# Side-chain edits in a nanobody designed against a Photobacterium PRD domain protein

The target is a PRD domain-containing protein from Photobacterium, and the sequence used may represent a single domain of it. The site combines helices and loops that carry acidic, hydrophobic and small polar side chains.

Target sequence: MKERLQLLQEAAVISAESANRCHKISELIETRLKVDTENEQFQMLIIHLARAFDRINNGAPIDHGMDDEMFAEIMMDPIFPQVDILNREIIRIMNVVVPKAENSFFLSNILSLYYSVSEEA

Starting binder, a 124-residue nanobody (VHH): EVQLVESGGGLVRAGGSLRLSCAASLRFDLRFTRAVGWFRQDPGKEREFVAAIKWFSGSTSYPDSVKGRFTISKDNARNAVYLQMNNLKPEDTAVYYCAVLPLRSTSEKDYRYWGQGTQVTVSS

The two are predicted to dock like this:
Amino acid sequence: MKERLQLLQEAAVISAESANRCHKISELIETRLKVDTENEQFQMLIIHLARAFDRINNGAPIDHGMDDEMFAEIMMDPIFPQVDILNREIIRIMNVVVPKAENSFFLSNILSLYYSVSEEA
Amino acid sequence: EVQLVESGGGLVRAGGSLRLSCAASLRFDLRFTRAVGWFRQDPGKEREFVAAIKWFSGSTSYPDSVKGRFTISKDNARNAVYLQMNNLKPEDTAVYYCAVLPLRSTSEKDYRYWGQGTQVTVSS
Repeated sequence: MKERLQLLQEAAVISAESANRCHKISELIETRLKVDTENEQFQMLIIHLARAFDRINNGAPIDHGMDDEMFAEIMMDPIFPQVDILNREIIRIMNVVVPKAENSFFLSNILSLYYSVSEEA
Repeated sequence: EVQLVESGGGLVRAGGSLRLSCAASLRFDLRFTRAVGWFRQDPGKEREFVAAIKWFSGSTSYPDSVKGRFTISKDNARNAVYLQMNNLKPEDTAVYYCAVLPLRSTSEKDYRYWGQGTQVTVSS
């Protein structure tokens, strides 16, 4: 994951700060979920977080969150409490105030990752 | 609010091809689904399963009536799913719908968020 974040930083797709914070986040997730760095959902989650960090840090967070009906189903999922705990740890590493609209996609991406890992087994 | 929109239908001669698209709104991201499916319906009949793709594995499934002629695919970047229909027959004439299977679903019959449909007409 570190090499992928460095390539994106060098290509100016993400900032140096987002690359550094998302490297730490990727280590947390890899340890917690024992997910392979080649897992596509894991790669997409990390890139999503890095780009969201840059949006928030540049004062241009997204205005509208996930579809209300879809998000309600995500929050009712039996594993949502675990997702919420991990998300709070991720936000702590990001060290920015995450607006509700951005956070809805954080939670949704993390939940999707949990299901992706279980299907690969 | 409209989550899924089908397009690409039309009139085509038997033996021809069409490509259907199922576009999801930006707020309705298909990455947060277990599967996306295509269905079709003649007036006065029940919906018939046509194709499905599991989002994470990319695994596809088809009934015998379309196997080898139809191909479902996904495009993460465009938040869309496609149905390539080749060697079309008059019996493929129907309204085609896409729908999603939610992440938490335990049944392959729990498709939700149906689009408005797109008409496919195959003439002799």

On the target, the site takes in Gln41 and Met44, an acidic, methionine-rich stretch from His64 to Pro78, and a helical face from Phe105 to Glu119. Numbering is sequential along each chain and follows no antibody scheme. All structures and binding effects described here are computed predictions, not experimental measurements. Each mutant is made from the best design so far and compared with it, and edits always refer to binder residues.

## 1. R31I

Binder Arg31, in CDR1, lies against target Met44 and hydrogen-bonds to target Asn109, while its backbone bonds to target Ser112. The predicted consequence of R31I is weakened binding. No reliable pose emerges, and Arg31 is kept. A short, branched hydrocarbon cannot replace the side-chain hydrogen bond, so the position probably benefits from both the reach and the polar tip of arginine.

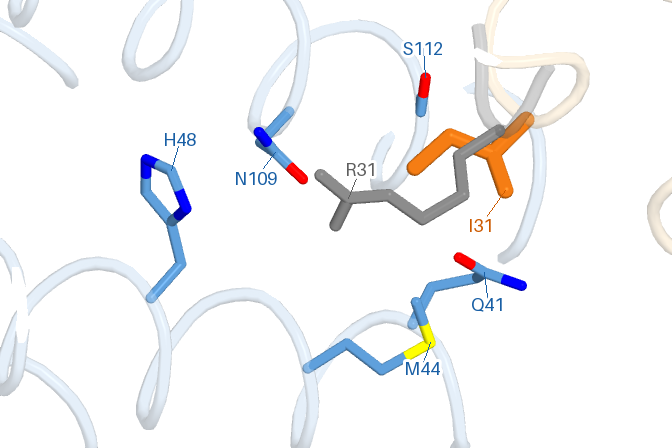
R31I near target Gln41, Met44, Asn109 and Ser112, with the old side chain in gray, the new one in orange and target residues in blue. Throughout, dashed lines are the polar contacts of just the one model drawn; the description keeps to bonds found in a majority of the models.

## 2. S57G+R104Y

Binder Ser57 (CDR2) only grazes target Glu119, whereas binder Arg104 (CDR3) forms a salt bridge with target Glu73 and rests against Met76 and Asp77. The pair is predicted to be strongly affinity-reducing. The mutant cannot be placed with confidence and is discarded. Losing a positive charge beside acidic target residues is a plausible cause, although glycine may also loosen CDR2.

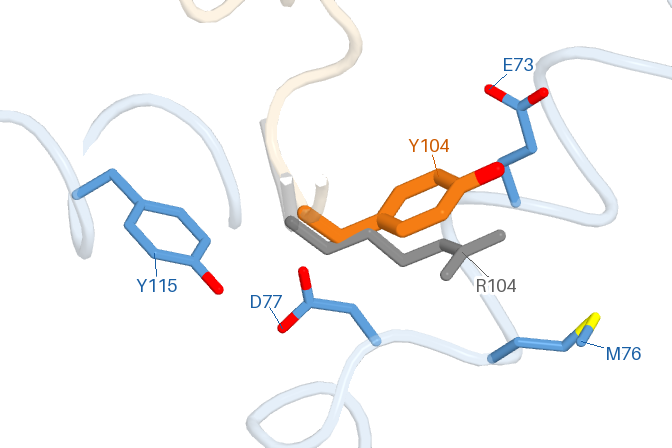
R104Y with target Glu73, Met76, Asp77 and Tyr115.

## 3. R27I+F32L

In CDR1, binder Arg27 runs along the target loop at His64 and Asp67, hydrogen-bonds to its backbone from Gly65 to Asp67, and pairs with Asp68. Binder Phe32 sits among target Met66, Met70, Phe105, Ser108, Asn109 and Ser112. With R27I+F32L, predicted binding ranks far below that of the best design so far. The pose is uncertain, and neither edit is retained. Polar bonds to the loop and aromatic packing could both suffer, and this mutant cannot separate them.

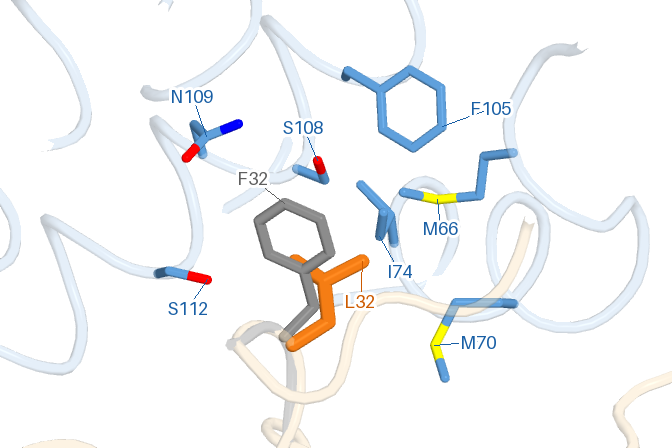
F32L among target Met66, Met70, Phe105, Ser108, Asn109 and Ser112.

## 4. D29N+T33V

Binder Asp29 and Thr33, both in CDR1, make only marginal contact with target Met70. According to the model, D29N+T33V likely has little effect on binding. Asn29 has no persistent partner, Val33 still just brushes Met70, and binder Asn76 gains a hydrogen bond to target Glu40. These peripheral positions appear to tolerate replacements of similar size. With no clear gain, the edits are not carried forward.

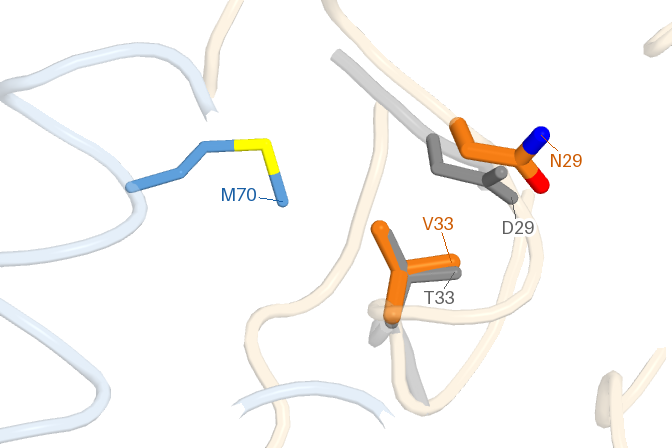
D29N+T33V beside target Met70.

## 5. R34Y+R112P

Binder Arg34 (CDR1) lightly contacts target Tyr115 and Glu119, and binder Arg112 (CDR3) forms a salt bridge with target Glu73. When introduced into this binder, R34Y+R112P is predicted to impair binding severely. No dependable complex results, and both arginines stay. Proline removes the charge facing Glu73 and may distort CDR3, but a cost from Tyr34 cannot be excluded.

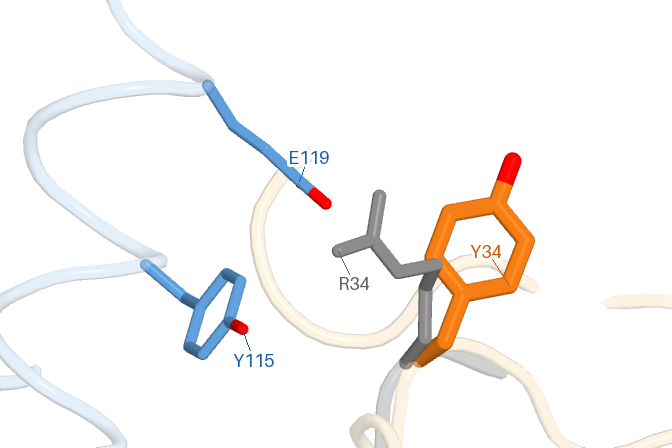
R34Y, laid onto the earlier design's pose, with target Tyr115 and Glu119.

## 6. T33N+F56P

Binder Thr33 lies at the fringe of target Met70, while binder Phe56 (CDR2) covers target Gln41, Ser112, Tyr115 and Ser116. When T33N+F56P is modeled, the complex is greatly destabilized. Its geometry is unresolved, and the pair is dropped. Proline offers much less surface to the target helix and constrains the backbone, which makes it the likelier cause, though it is not tested alone.

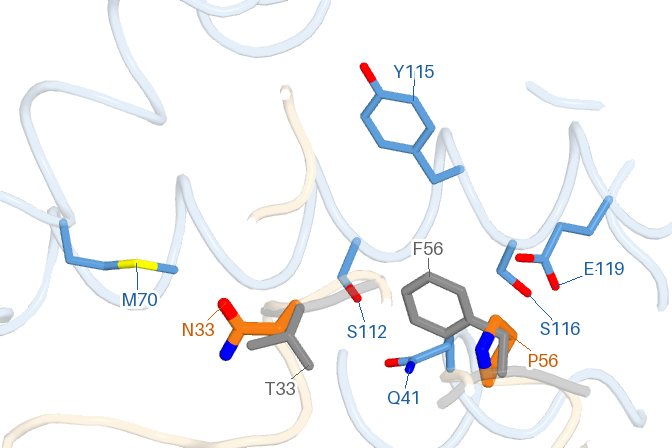
T33N+F56P with target Gln41, Met70, Ser112, Tyr115 and Ser116.

## 7. F32I+T33N

Binder Phe32 spans target Met66, Met70 and the helix from Phe105 to Ser112, and its neighbor Thr33 scarcely reaches Met70. The computed consequence of F32I+T33N is weakened binding. There is no trustworthy pose, and the starting design stands. Branched isoleucine may fill this space less well than a flat ring, although Asn33, shared with mutant 6, could also contribute.

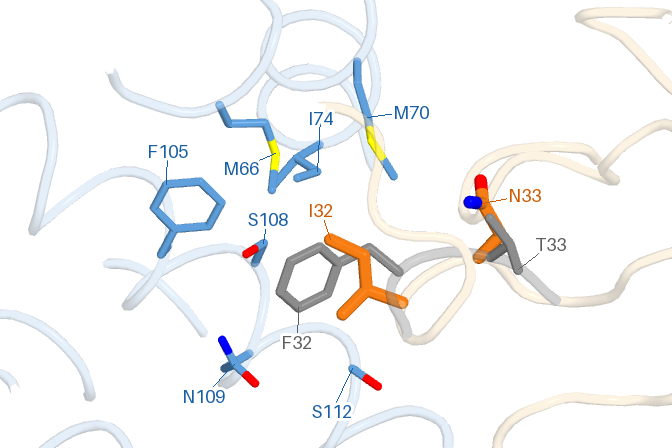
F32I+T33N with target Met66, Met70, Phe105, Ser108, Asn109 and Ser112.

## 8. F56R+L103V

Binder Phe56 lies over target Gln41, Ser112, Tyr115 and Ser116, and binder Leu103 (CDR3) meets target Leu111 and Tyr115. The prediction marks F56R+L103V as strongly affinity-reducing. The binder finds no convincing placement, and the edits are set aside. Adding a charge at one position and shortening the other probably erodes the nonpolar packing around Tyr115.

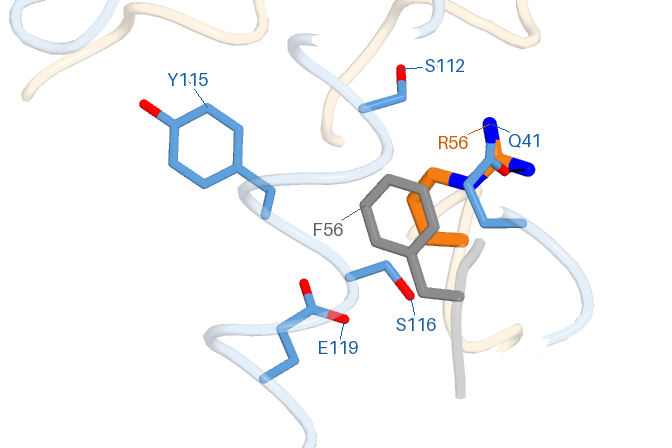
F56R with target Gln41, Ser112, Tyr115, Ser116 and Glu119.

## 9. L103E+Y113D

In CDR3, binder Leu103 contacts target Leu111 and Tyr115, while binder Tyr113 leans on target Glu69 and hydrogen-bonds to Glu73. With L103E+Y113D, the binder is expected to rank far below the best design so far. New contacts cannot be assigned, and neither edit is kept. In the original pose, one carboxylate would face a hydrophobic patch and the other would face target glutamates, both probably unfavorable settings.

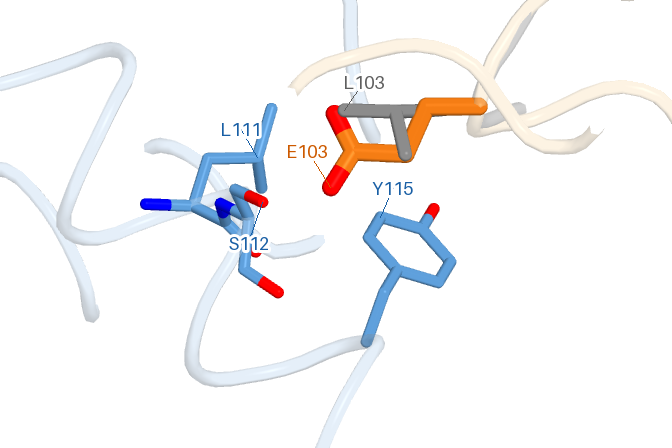
L103E, laid onto the earlier design's pose, with target Leu111, Ser112 and Tyr115.

## 10. L103F+Y113L

The same binder residues change: Leu103, next to target Leu111 and Tyr115, and Tyr113, next to target Glu69 and Glu73. The model indicates that L103F+Y113L likely enhances binding by a large margin. Phe103 keeps the leucine's partners and adds target Ser112, while Leu113 gives up the Glu73 hydrogen bond and settles against target Met70.

CDR1 adjusts as well. Binder Phe28 reaches target Met66 and binder Arg31 bonds to target Gln41, while packing is lost between binder Arg27 and target Asp67 and between binder Phe32 and target Met70. Fuller coverage of the helix by an aromatic ring may explain the gain, but either edit could contribute. Both are carried forward.

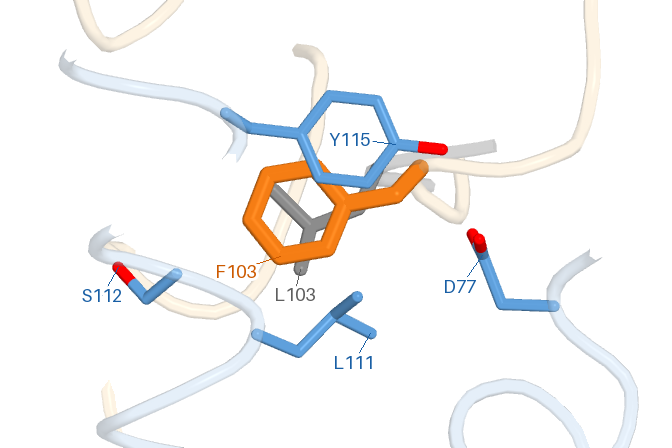
L103F with target Asp77, Leu111, Ser112 and Tyr115.

## 11. F103Y

This edit adds a hydroxyl to binder Phe103, whose ring touches target Leu111, Ser112 and Tyr115. Introduced into this binder, F103Y impairs predicted binding. Tyr103 keeps those contacts and hydrogen-bonds to Ser112. However, binder Arg31 loses its backbone bond to that serine and its packing with target Gln41, and binder Val100 parts from target Met70. The new bond may come at the expense of existing interactions, and Phe103 is retained.

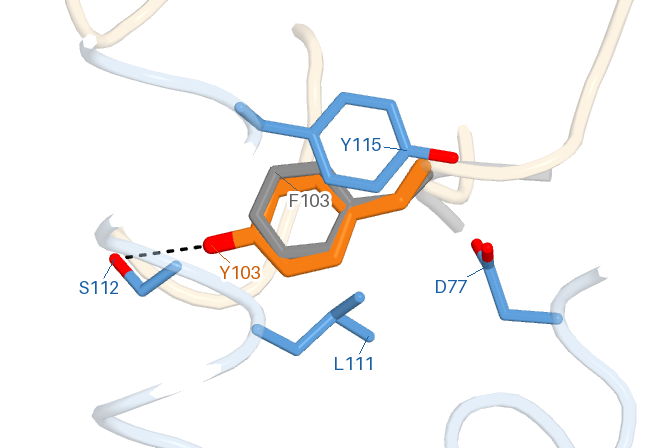
F103Y with target Asp77, Leu111, Ser112 and Tyr115.

## 12. L26Y+R104N

Binder Leu26 (CDR1) skims target Phe105, and binder Arg104 pairs with target Glu73 alongside Met76 and Asp77. Modeling L26Y+R104N gives a greatly destabilized complex. No pose is well supported, and the edits are discarded. As in mutant 2, a neutral residue at position 104 accompanies a large loss. This suggests that the salt bridge matters, although both mutants carry another edit.

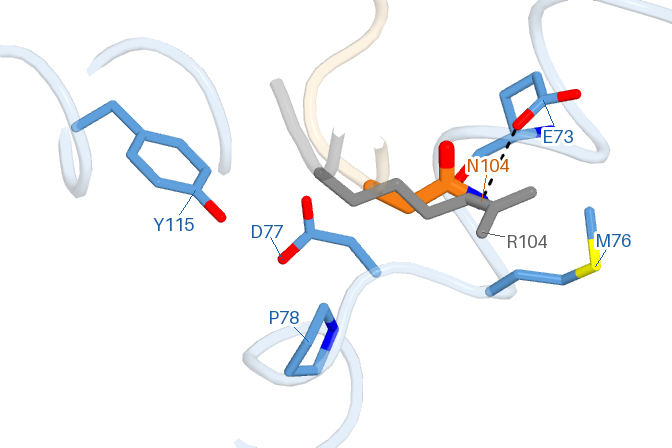
R104N with target Glu73, Met76, Asp77 and Pro78.

## 13. R34Y+F103L

Binder Arg34 sits at the edge of target Tyr115 and Glu119, and binder Phe103 lies against target Leu111, Ser112 and Tyr115. The expected consequence of R34Y+F103L is much weaker binding. The pose is undetermined, and the pair is not adopted. Returning to leucine probably sacrifices helix coverage. Yet R34Y also appears in mutant 5, so Arg34 may matter more than its sparse contacts imply.

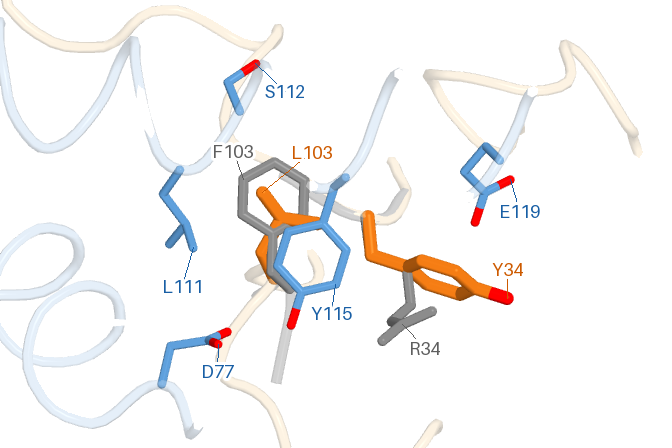
R34Y+F103L, laid onto the earlier design's pose, with target Leu111, Ser112, Tyr115 and Glu119.

## 14. D29R

In the best design so far, binder Asp29 has no lasting contact with the target. The charge reversal D29R is predicted to be affinity-enhancing. Arg29 extends to target Phe105, and binder Phe32 exchanges that partner for target Met70. Binder Phe28 and Arg31 lose their packing with target Met66 and Gln41, respectively.

Removing the negative charge with asparagine brings no evident benefit in mutant 4, where T33V accompanies it. The gain therefore probably reflects the reach of arginine to the aromatic ring, or its positive charge near an acidic site. D29R is carried forward.

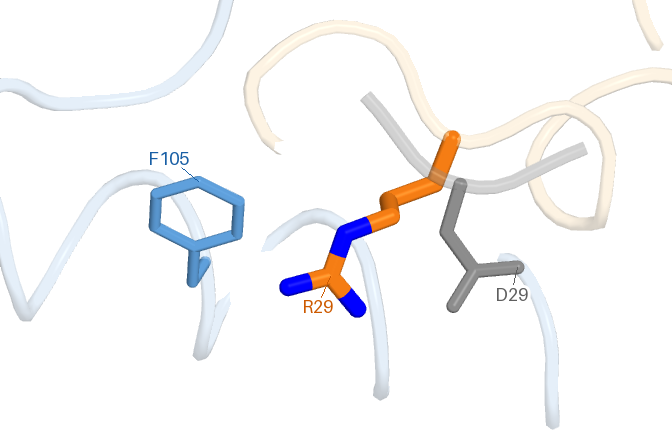
D29R beside target Phe105.

## 15. F56L+L113F

Binder Phe56 now contacts target Gln41, Ser112, Tyr115, Ser116 and Glu119, and binder Leu113 touches target Glu69 and Met70. With F56L+L113F, modeled binding ranks above that of the best design so far. Leu56 keeps all of its predecessor's partners except Ser112, and Phe113 lies along target Glu69 and Glu73. Binder Arg112 gains packing with Glu73, while binder Gln3 loses its packing with target Asp67 and binder Arg31 its backbone bond to target Ser112.

Position 56 evidently does not require a ring, and Phe113 may suit the nonpolar stems of the glutamates. Their separate contributions are unknown, and both edits are kept.

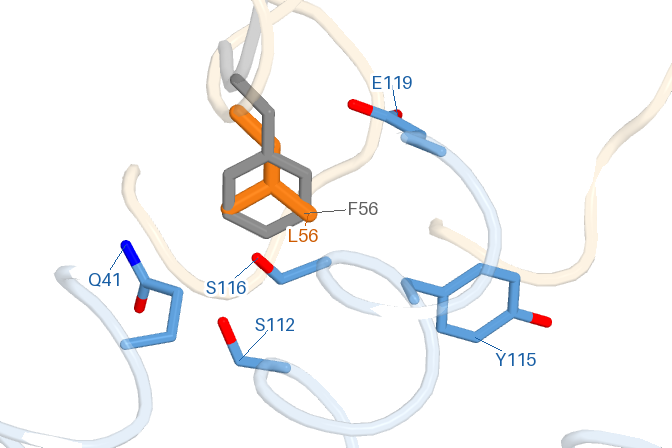
F56L with target Gln41, Ser112, Tyr115, Ser116 and Glu119.

## 16. F32S+L56F

Here binder Phe32 touches target Met66, Ser108, Asn109 and Ser112, and binder Leu56 touches target Gln41, Tyr115, Ser116 and Glu119. By the model's account, F32S+L56F likely diminishes binding. Ser32 contacts target Met70 and hydrogen-bonds to Ser108, but lacks the ring's broad packing. Binder Phe56 and the Arg31 backbone regain target Ser112, while binder Arg27 loses its bond to the backbone of target Met66. Both the small serine and the reversal at position 56 could be costly, and neither is retained.

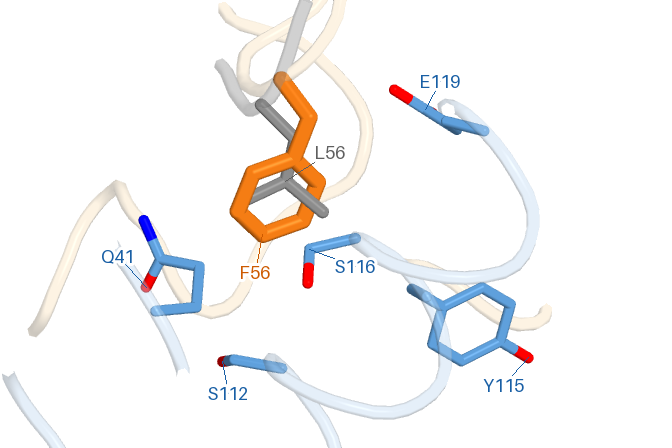
L56F with target Gln41, Ser112, Tyr115, Ser116 and Glu119.

## 17. F32L

Binder Phe32, set against target Met66, Ser108, Asn109 and Ser112, is now edited alone. When introduced into this binder, F32L is predicted to impair binding. Leu32 no longer reaches Ser112 but keeps the other partners, and binder Phe113 picks up target Met70. Hydrophobicity alone seems insufficient: a preference for a large, flat ring would also fit the isoleucine and serine mutants. Phe32 stays.

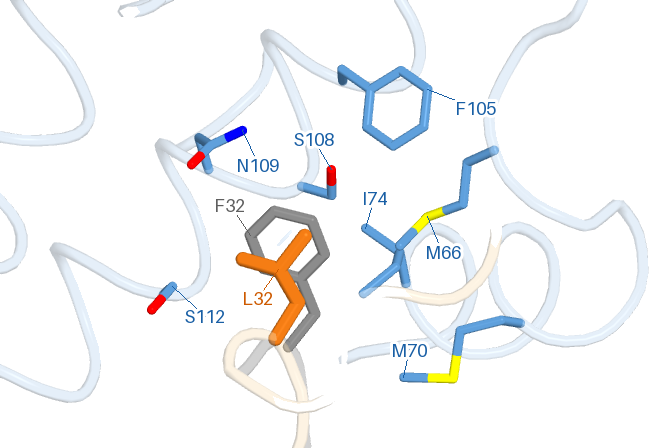
F32L with target Met66, Met70, Ser108, Asn109 and Ser112.

## Final design and target preferences

The best design overall is mutant 15, which differs from the start by D29R+F56L+L103F+Y113F. It is predicted to bind far better than the starting nanobody, and its interface is modeled with confidence.

Final sequence: EVQLVESGGGLVRAGGSLRLSCAASLRFRLRFTRAVGWFRQDPGKEREFVAAIKWLSGSTSYPDSVKGRFTISKDNARNAVYLQMNNLKPEDTAVYYCAVLPFRSTSEKDYRFWGQGTQVTVSS

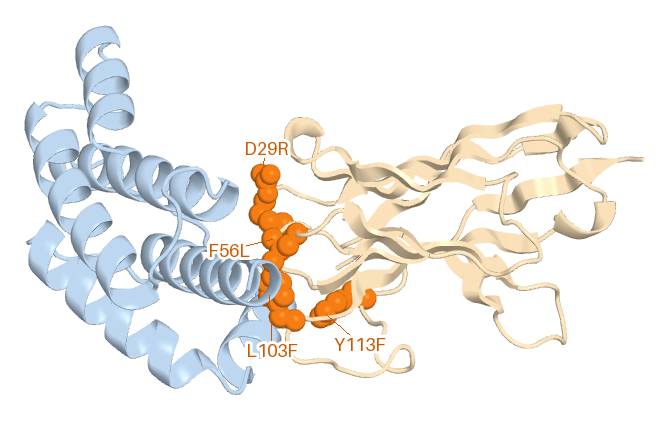
The whole final complex, with the target in pale blue, the binder in pale orange and side chains that differ from the start as orange spheres.

Along the target helix from Phe105 to Glu119, the predictions favor substantial nonpolar side chains on the binder: phenylalanine at positions 32 and 103, and leucine at 56, where phenylalanine is also accommodated. Against the acidic stretch, they favor keeping binder Arg27 along the loop and binder Arg104 and Arg112 paired with target Glu73, with binder Phe113 beside them. Arginine is also preferred at binder position 31, which bonds to target Gln41 and Asn109, and at 29, although its contact with target Phe105 is not a steady feature of the final model.

Single edits argue against isoleucine at binder position 31, leucine at 32 and tyrosine at 103, despite the hydrogen bond that tyrosine adds. With less certainty, because the edits come in pairs, the predictions also disfavor acidic residues at 103 and 113, proline at 56 and 112, and replacement of binder Arg27, Arg34 or Arg104.